The starting design was an antibody Fv that sat across the N-terminal loop and neighbouring helices of a dynein light chain from Parabasalia. All structures and binding outcomes described here were computed, with no affinity measurements behind them.

Target sequence: MASTLNNNEDRIVIVNSDCTPELLERIKAECLYATARLNTHAEMATTLKDKIEALDGKTWNVIVGHNFAANVKHIAEKFVYLYIDQLGFLLFKAQ

Starting Fv: VH: QVQLVQSGAEVKKPGASVKVSCKASGYTFILYNMHWVRQAPGQGLEYMGWISSLDGTTNYAQKFQGRVTMTRDTSISTVYMEVRRLRSDDTAVYYCATSFKKSEVWGQGTLVTVSS VL: DIVMTQSPSSLSASVGDRVTITCRASQNINNNLHWYQHEPGKAPKLLIYAVNNLQGGVTSRFSGSGSGTDFTLTISTLQPEDFATYYCLQNYNGRNTFGGGTKVDIK

The two are predicted to dock like this:
Amino acid sequence: MASTLNNNEDRIVIVNSDCTPELLERIKAECLYATARLNTHAEMATTLKDKIEALDGKTWNVIVGHNFAANVKHIAEKFVYLYIDQLGFLLFKAQ
Amino acid sequence: QVQLVQSGAEVKKPGASVKVSCKASGYTFILYNMHWVRQAPGQGLEYMGWISSLDGTTNYAQKFQGRVTMTRDTSISTVYMEVRRLRSDDTAVYYCATSFKKSEVWGQGTLVTVSS
Amino acid sequence: DIVMTQSPSSLSASVGDRVTITCRASQNINNNLHWYQHEPGKAPKLLIYAVNNLQGGVTSRFSGSGSGTDFTLTISTLQPEDFATYYCLQNYNGRNTFGGGTKVDIK
Repeated sequence: MASTLNNNEDRIVIVNSDCTPELLERIKAECLYATARLNTHAEMATTLKDKIEALDGKTWNVIVGHNFAANVKHIAEKFVYLYIDQLGFLLFKAQ
Repeated sequence: QVQLVQSGAEVKKPGASVKVSCKASGYTFILYNMHWVRQAPGQGLEYMGWISSLDGTTNYAQKFQGRVTMTRDTSISTVYMEVRRLRSDDTAVYYCATSFKKSEVWGQGTLVTVSS
Repeated sequence: DIVMTQSPSSLSASVGDRVTITCRASQNINNNLHWYQHEPGKAPKLLIYAVNNLQGGVTSRFSGSGSGTDFTLTISTLQPEDFATYYCLQNYNGRNTFGGGTKVDIK
């Protein structure tokens, strides 16, 4: 359901996540910041890894791109796959 | 707790400018845009426009294009709305609002009185 | 901007009456039509979103209908607390317009 007063959160589509609500909120915000501030997918992935590891500890993996599929192993509550517009973000914490 | 707190009432003279602040708390500021609505005494609600909290992009209602400027400061989760070249018919209560998830959150309103 | 024509501009009714309020859009807005209740001195309150969806915490006495350009808000059994001004809002393509409002006076 789209908001009556549009917002940036409407641009985010969660494909799958088991993150806590608090962690997911922070990841969504950092991904939005990355799209607004950075020019390349490599910069986005590096910056997101650094930001999320500062928040939640090591070791996070980040994949950014338009067209990919993934099946990964991850620590419980440390996985999110989302899109902002047509750009995909896969973030997960490996053992 | 999601909350929008606006700056206090203002009294201005015709030709001056007014800048109303709206401070957000209890949610991630850049996820939600800020909308502005006003109501003059004895009149209906009037939609003014919105600003993206993320990048500062604005969308103004046609009536206010050229007289209104919206800005934001993400470091303090605050949006500002400025009306320039005030006239007496700009006397109104000004509200900020956002859609938070499936709810709407409104500021308490700021009365701006324009009189000589 | 899309013009919303709301009618009537005011009405008086008794407790228990069925009240209907209409909005007409100057172009097709699909289902992008919402209804607000506004009491003087308070912020507007969203009642119904996307034509006919009741906002959480809003009494089921309120209902909405319509599509395209013609929309209706209905209060099935008017209560004393329903004294207020009602507004439609369209938000088609990220541009918002309020209707002119309908003041409901309780006799």

Residues are numbered sequentially along each chain, not by an antibody scheme. Heavy Thr28, Ile30, Leu31 and Leu54 lay along the target helix running through Glu25 to Ala36. Target residues Thr4 to Glu9 ran past all three heavy-chain CDRs, while the light chain met target Met1, Ser3 and Thr4. Each variant was built on and compared with the best design so far, called the reference, which was initially the starting Fv.

Heavy A97V was predicted to leave binding about the same. At the base of CDR-H3, alanine had only grazed target Leu5 and valine only grazed target Met1, so neither appeared to contribute much. The reference was kept.

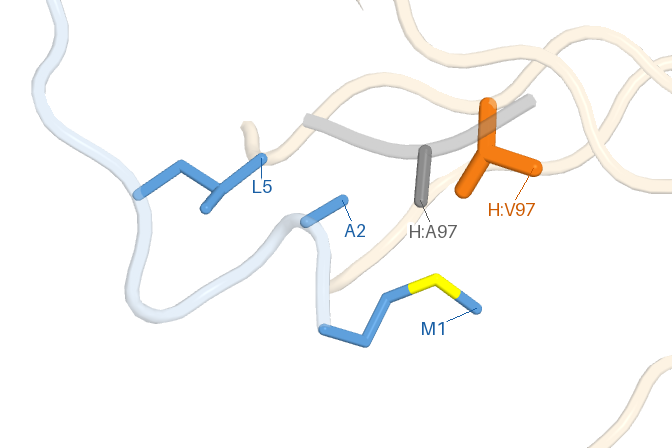
Heavy A97V, with the old side chain in gray, the new one in orange, and target Met1, Ala2 and Leu5 in blue. Only one of the repeated predictions is pictured each time, with dashes for its possible hydrogen bonds; the discussion ignores those that don't recur across predictions.

Heavy W50M, in CDR-H2, was predicted to impair binding. Tryptophan had rested against target Asn6, whereas methionine found no lasting contact. Heavy Asn33 gained packing on that asparagine, but apparently could not substitute for a broad, rigid ring.

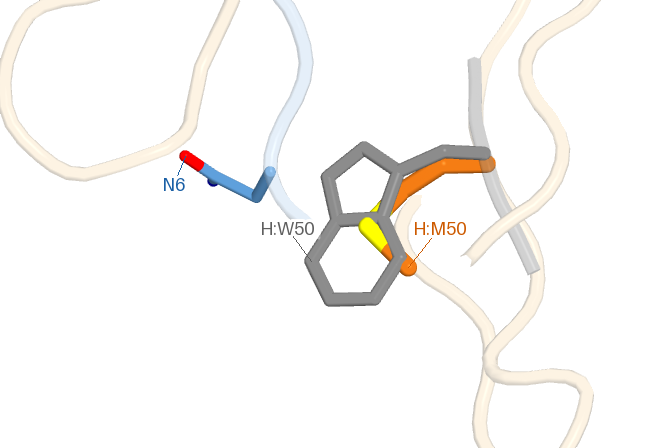
Heavy W50M, shown with target Asn6.

Heavy K101Y was predicted to impair binding severely. The CDR-H3 lysine had merely brushed target Ser3, yet with tyrosine the complex could not be modelled reliably. So light a contact did not explain the loss.

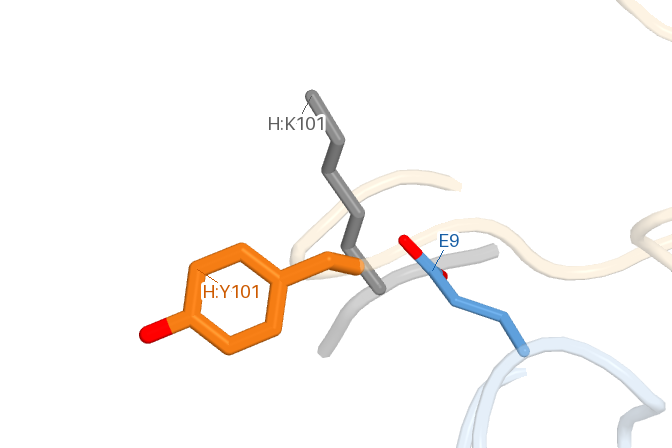
Heavy K101Y, shown with target Glu9.

For heavy Y32N, predicted binding was essentially unchanged, and the mutation was not carried forward. The CDR-H1 tyrosine had touched target Asn7 and Glu9, while asparagine reached only Asn7. Heavy Trp50 also lost its packing on target Asn6. The tyrosine ring seemed dispensable.

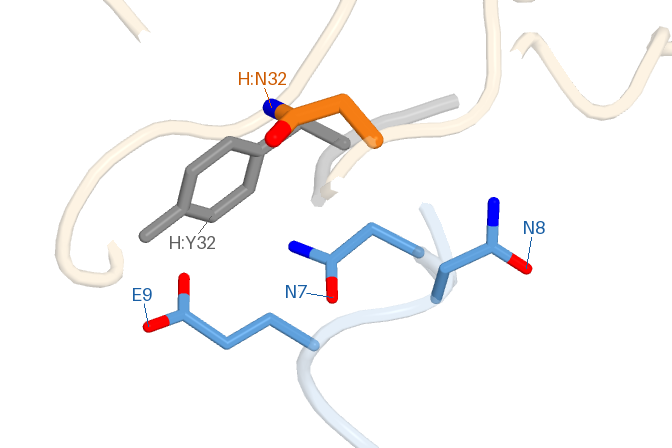
Heavy Y32N, with target Asn7, Asn8 and Glu9.

Heavy S53G made little difference to predicted binding and was not retained. Serine and glycine at this CDR-H2 position both skimmed target Asn8. Nearby contacts with target Asn6 and Glu9 were reshuffled, but the serine hydroxyl appeared to add little.

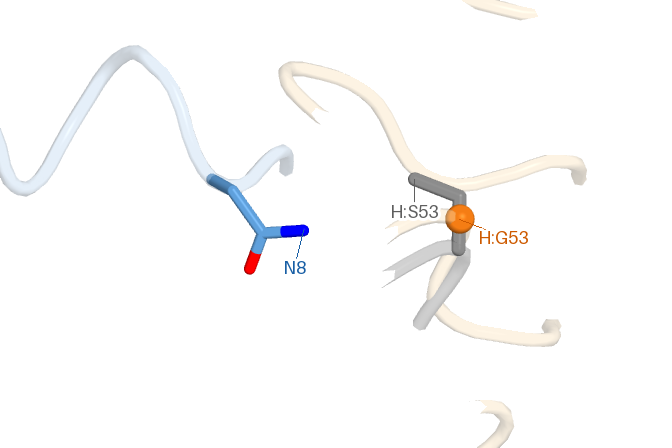
Close-up of heavy S53G and target Asn8.

In CDR-H3, heavy E104Q was predicted to impair binding. Like glutamate, glutamine hydrogen-bonded to target Thr4 and lay against Leu5, so its own contacts did not account for the result. A charged carboxylate may have been a better acceptor for the threonine than a neutral amide.

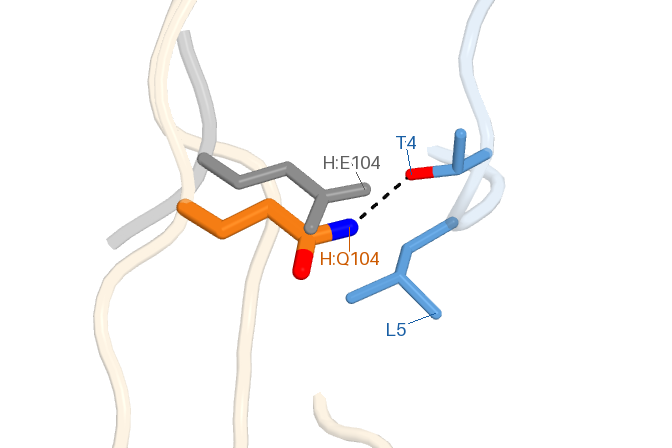
Heavy E104Q, with target Thr4 and Leu5.

Heavy H35N was predicted to impair binding as well. The CDR-H1 histidine had packed against target Leu5 and hydrogen-bonded to the backbone of Asn6. Asparagine kept the packing but lost the bond, probably because it was too short, and heavy Asn33 also let go of that backbone. New bonds from heavy Asn33 to the target Asn6 side chain and from light Asn96 to the target Thr4 backbone apparently did not compensate.

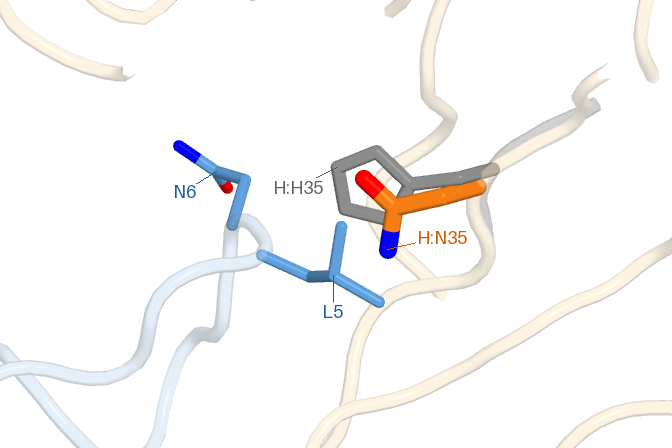
Heavy H35N, with target Leu5 and Asn6.

Heavy L54F was predicted to impair binding greatly. The CDR-H2 leucine had nestled against target Asn8 and a hydrophobic patch of Leu32, Tyr33 and Ala36. Phenylalanine gave no dependable placement of the Fv, suggesting that its ring, though nonpolar, was too bulky for the site.

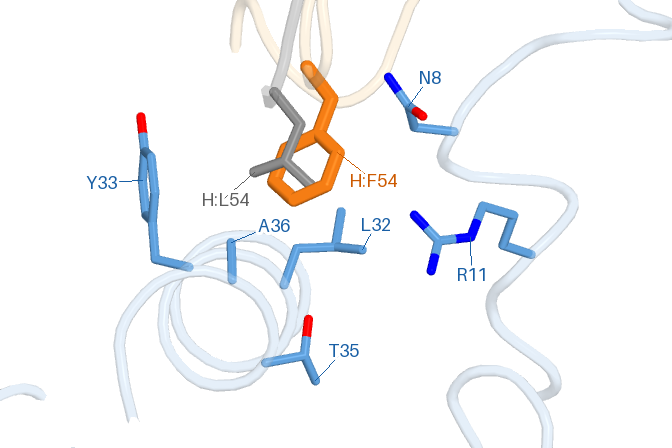
Heavy L54F, with target residues including Asn8, Leu32, Tyr33 and Ala36.

The heavy S53Y mutation was predicted to impair binding. Tyrosine made the same marginal contact with target Asn8 as serine had, leaving the cause unclear. Since glycine had been tolerated, added bulk may have disturbed the loop without earning any useful packing.

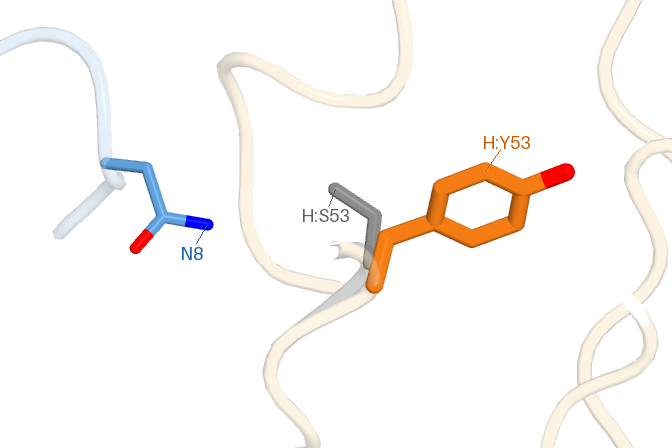
Close-up of heavy S53Y and target Asn8.

Heavy L54Y was predicted to impair binding sharply. In place of leucine's fit against the target helix, no trustworthy binding arrangement emerged. The resemblance to phenylalanine pointed to ring size or shape, more than the hydroxyl, as the likely problem.

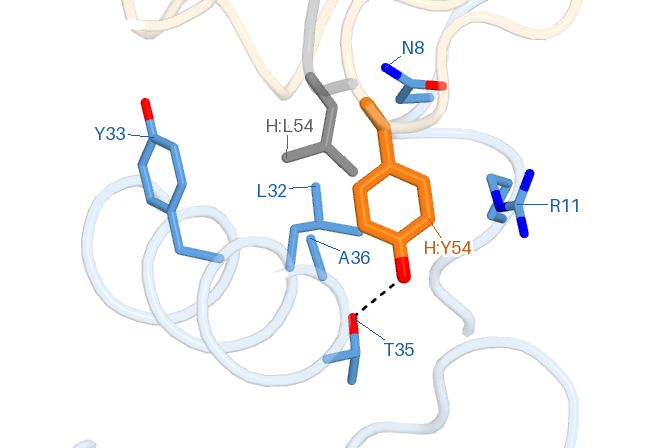
Heavy L54Y, with target residues including Asn8, Leu32, Tyr33 and Ala36.

For heavy S52Y, a large impairment of binding was predicted. The small CDR-H2 serine had hydrogen-bonded to target Asn8, which also bonded to heavy Asn33 and the CDR-H1 backbone. The variant could not be positioned with confidence, plausibly because tyrosine crowded this close polar network.

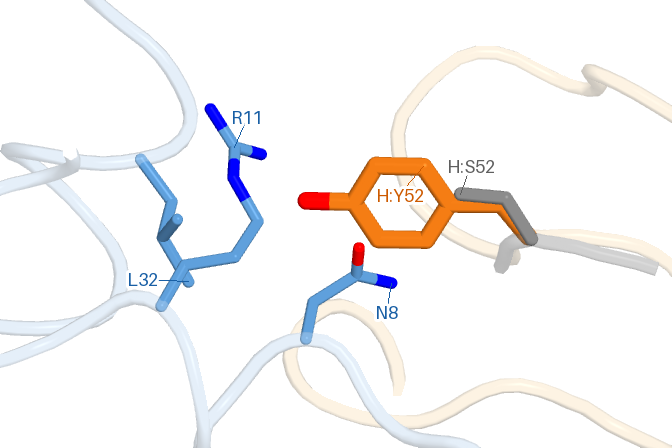
Heavy S52Y, with target Asn8, Arg11 and Leu32.

Heavy I30R, in CDR-H1, was predicted to impair binding strongly. Isoleucine had covered target Ala29, Leu32 and Tyr33. Arginine preserved the backbone hydrogen bond to target Asn8 but packed only against Tyr33, and heavy Arg72 ended up near the like charge of target Arg37. Lost hydrophobic coverage and repulsion may both have contributed.

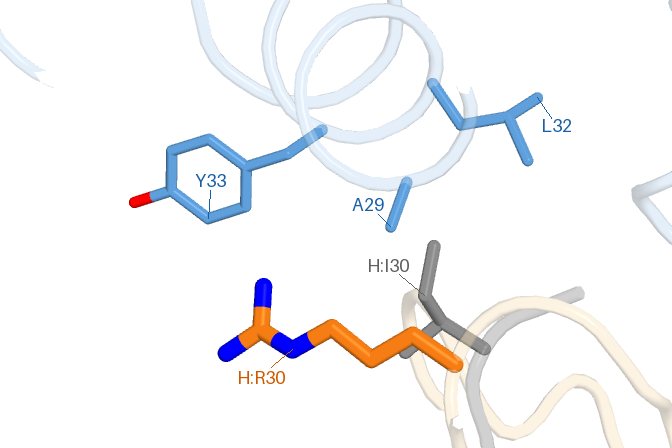
Heavy I30R, with target Ala29, Leu32 and Tyr33.

Heavy L31N was predicted to impair binding severely. This CDR-H1 leucine had formed backbone-to-backbone hydrogen bonds with target Asn8 and Glu9 while lying against Glu9, Glu25 and Lys28. With asparagine, the modelled complex was uncertain. Charged side chains have nonpolar stems, which probably suited leucine better than a polar amide.

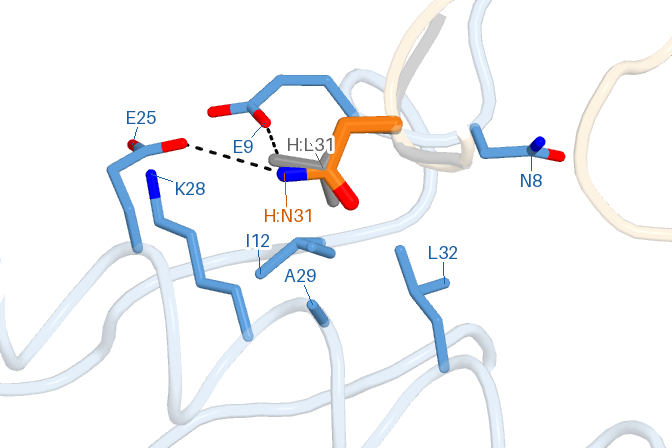
Heavy L31N, with target residues including Asn8, Glu9, Glu25 and Lys28.

Heavy L54V was predicted to improve binding, and this variant became the reference. Valine gave up leucine's contact with target Asn8 but kept Leu32, Tyr33 and Ala36, while heavy His35 gained packing on target Asn6. Together with the aromatic variants, this suggested that the patch preferred a compact aliphatic side chain, perhaps letting neighbouring residues settle closer.

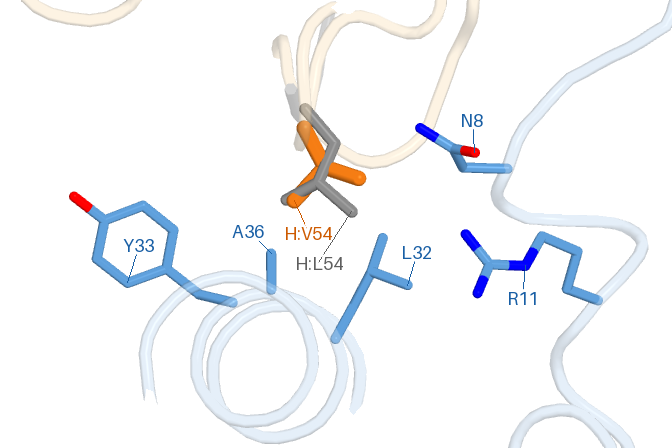
Heavy L54V, with target Asn8, Arg11, Leu32, Tyr33 and Ala36.

On the new reference, heavy L31Y was predicted to impair binding greatly. Tyrosine kept the backbone bonds, reached target Ile12 and Leu32, and hydrogen-bonded to Glu25, but no longer packed against Glu25 or Ala29. The Fv shifted, and despite other new contacts, heavy Thr28 lost its bond to target Glu25 and heavy Asn33 its packing on target Asn7. The ring seemed to fit only by displacing the surrounding interface.

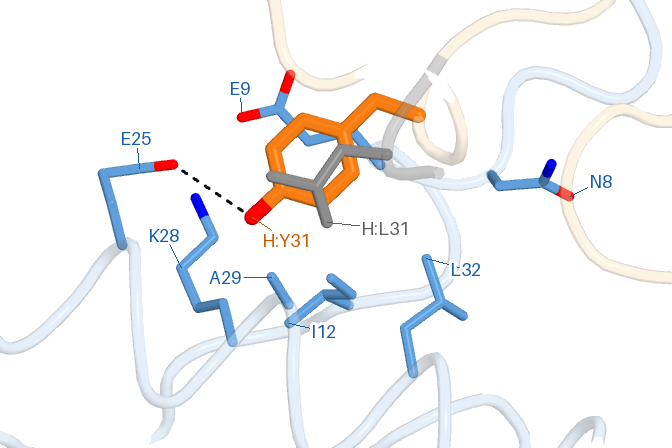
Heavy L31Y, with target residues including Glu9, Ile12, Glu25, Lys28 and Leu32.

Heavy W50H was predicted to impair binding. Histidine scarcely reached target Asn6, and heavy Val54 traded contact with target Ala36 for Asn8. As with methionine, a smaller side chain seemed a poor substitute for tryptophan. The Asn6 contact was probably not the whole reason, since it had also lapsed in the neutral heavy Y32N and S53G variants.

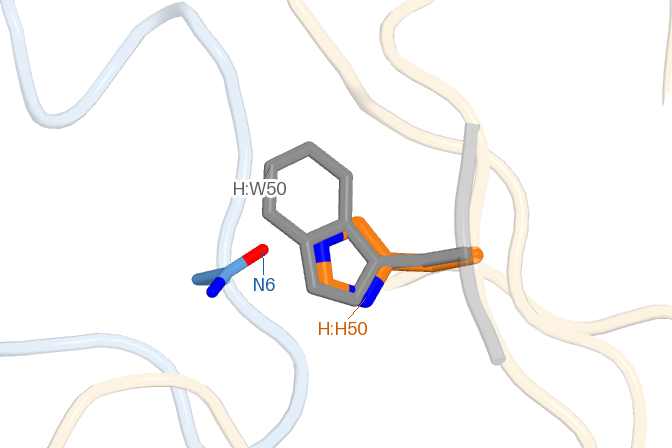
Close-up of heavy W50H and target Asn6.

Light G94N, in CDR-L3, was predicted to improve binding and was carried forward. Glycine had made no persistent contact with the target, whereas asparagine packed against target Asn6. The new side chain probably helped enclose a residue already held by the heavy chain.

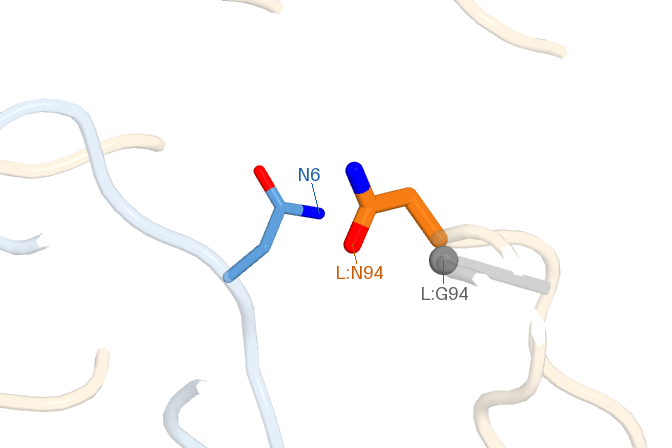
Close-up of light G94N and target Asn6.

The best design overall combined heavy L54V with light G94N. It was predicted to bind far better than the starting Fv, and its interface was modelled with confidence.

Final Fv: VH: QVQLVQSGAEVKKPGASVKVSCKASGYTFILYNMHWVRQAPGQGLEYMGWISSVDGTTNYAQKFQGRVTMTRDTSISTVYMEVRRLRSDDTAVYYCATSFKKSEVWGQGTLVTVSS VL: DIVMTQSPSSLSASVGDRVTITCRASQNINNNLHWYQHEPGKAPKLLIYAVNNLQGGVTSRFSGSGSGTDFTLTISTLQPEDFATYYCLQNYNNRNTFGGGTKVDIK

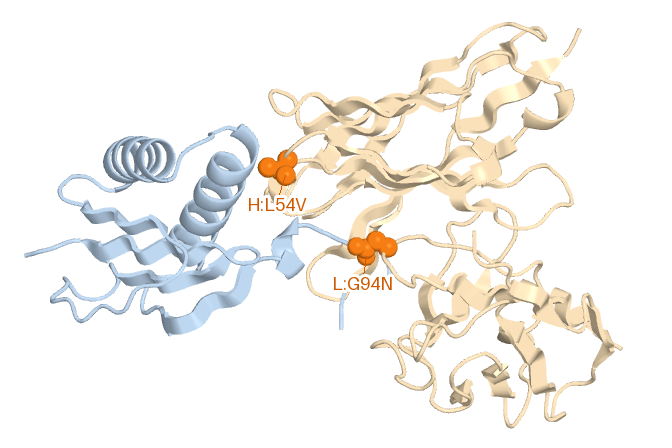
The final complex, with the target in pale blue, the Fv in pale orange, and the side chains changed by heavy L54V and light G94N as orange spheres.

Overall, the predictions favored a binder that met the target helix with aliphatic side chains of modest size: heavy Ile30 against target Ala29 and Tyr33, heavy Leu31 against target Glu9 and Glu25, and heavy Val54 against target Leu32, Tyr33 and Ala36. Along the N-terminal stretch, they favored well-placed hydrogen-bonding groups: a small heavy Ser52 for target Asn8, heavy His35 for the target Asn6 backbone, and a charged heavy Glu104 for target Thr4. Target Asn6 was best served by the large ring of heavy Trp50 together with light Asn94. Heavy Thr28, heavy Asn33 and light Asn91 also supplied hydrogen bonds, although their importance was not tested.

The predictions disfavored aromatic rings at heavy positions 31, 52, 53, 54 and 101, arginine at heavy 30, asparagine at heavy 31 or 35, smaller residues at heavy 50, and removal of the charge at heavy 104. Heavy Y32N, S53G and A97V were tolerated without benefit. The predicted gains came from trimming a hydrophobic side chain against the helix and adding a modest one where the target loop lay within reach.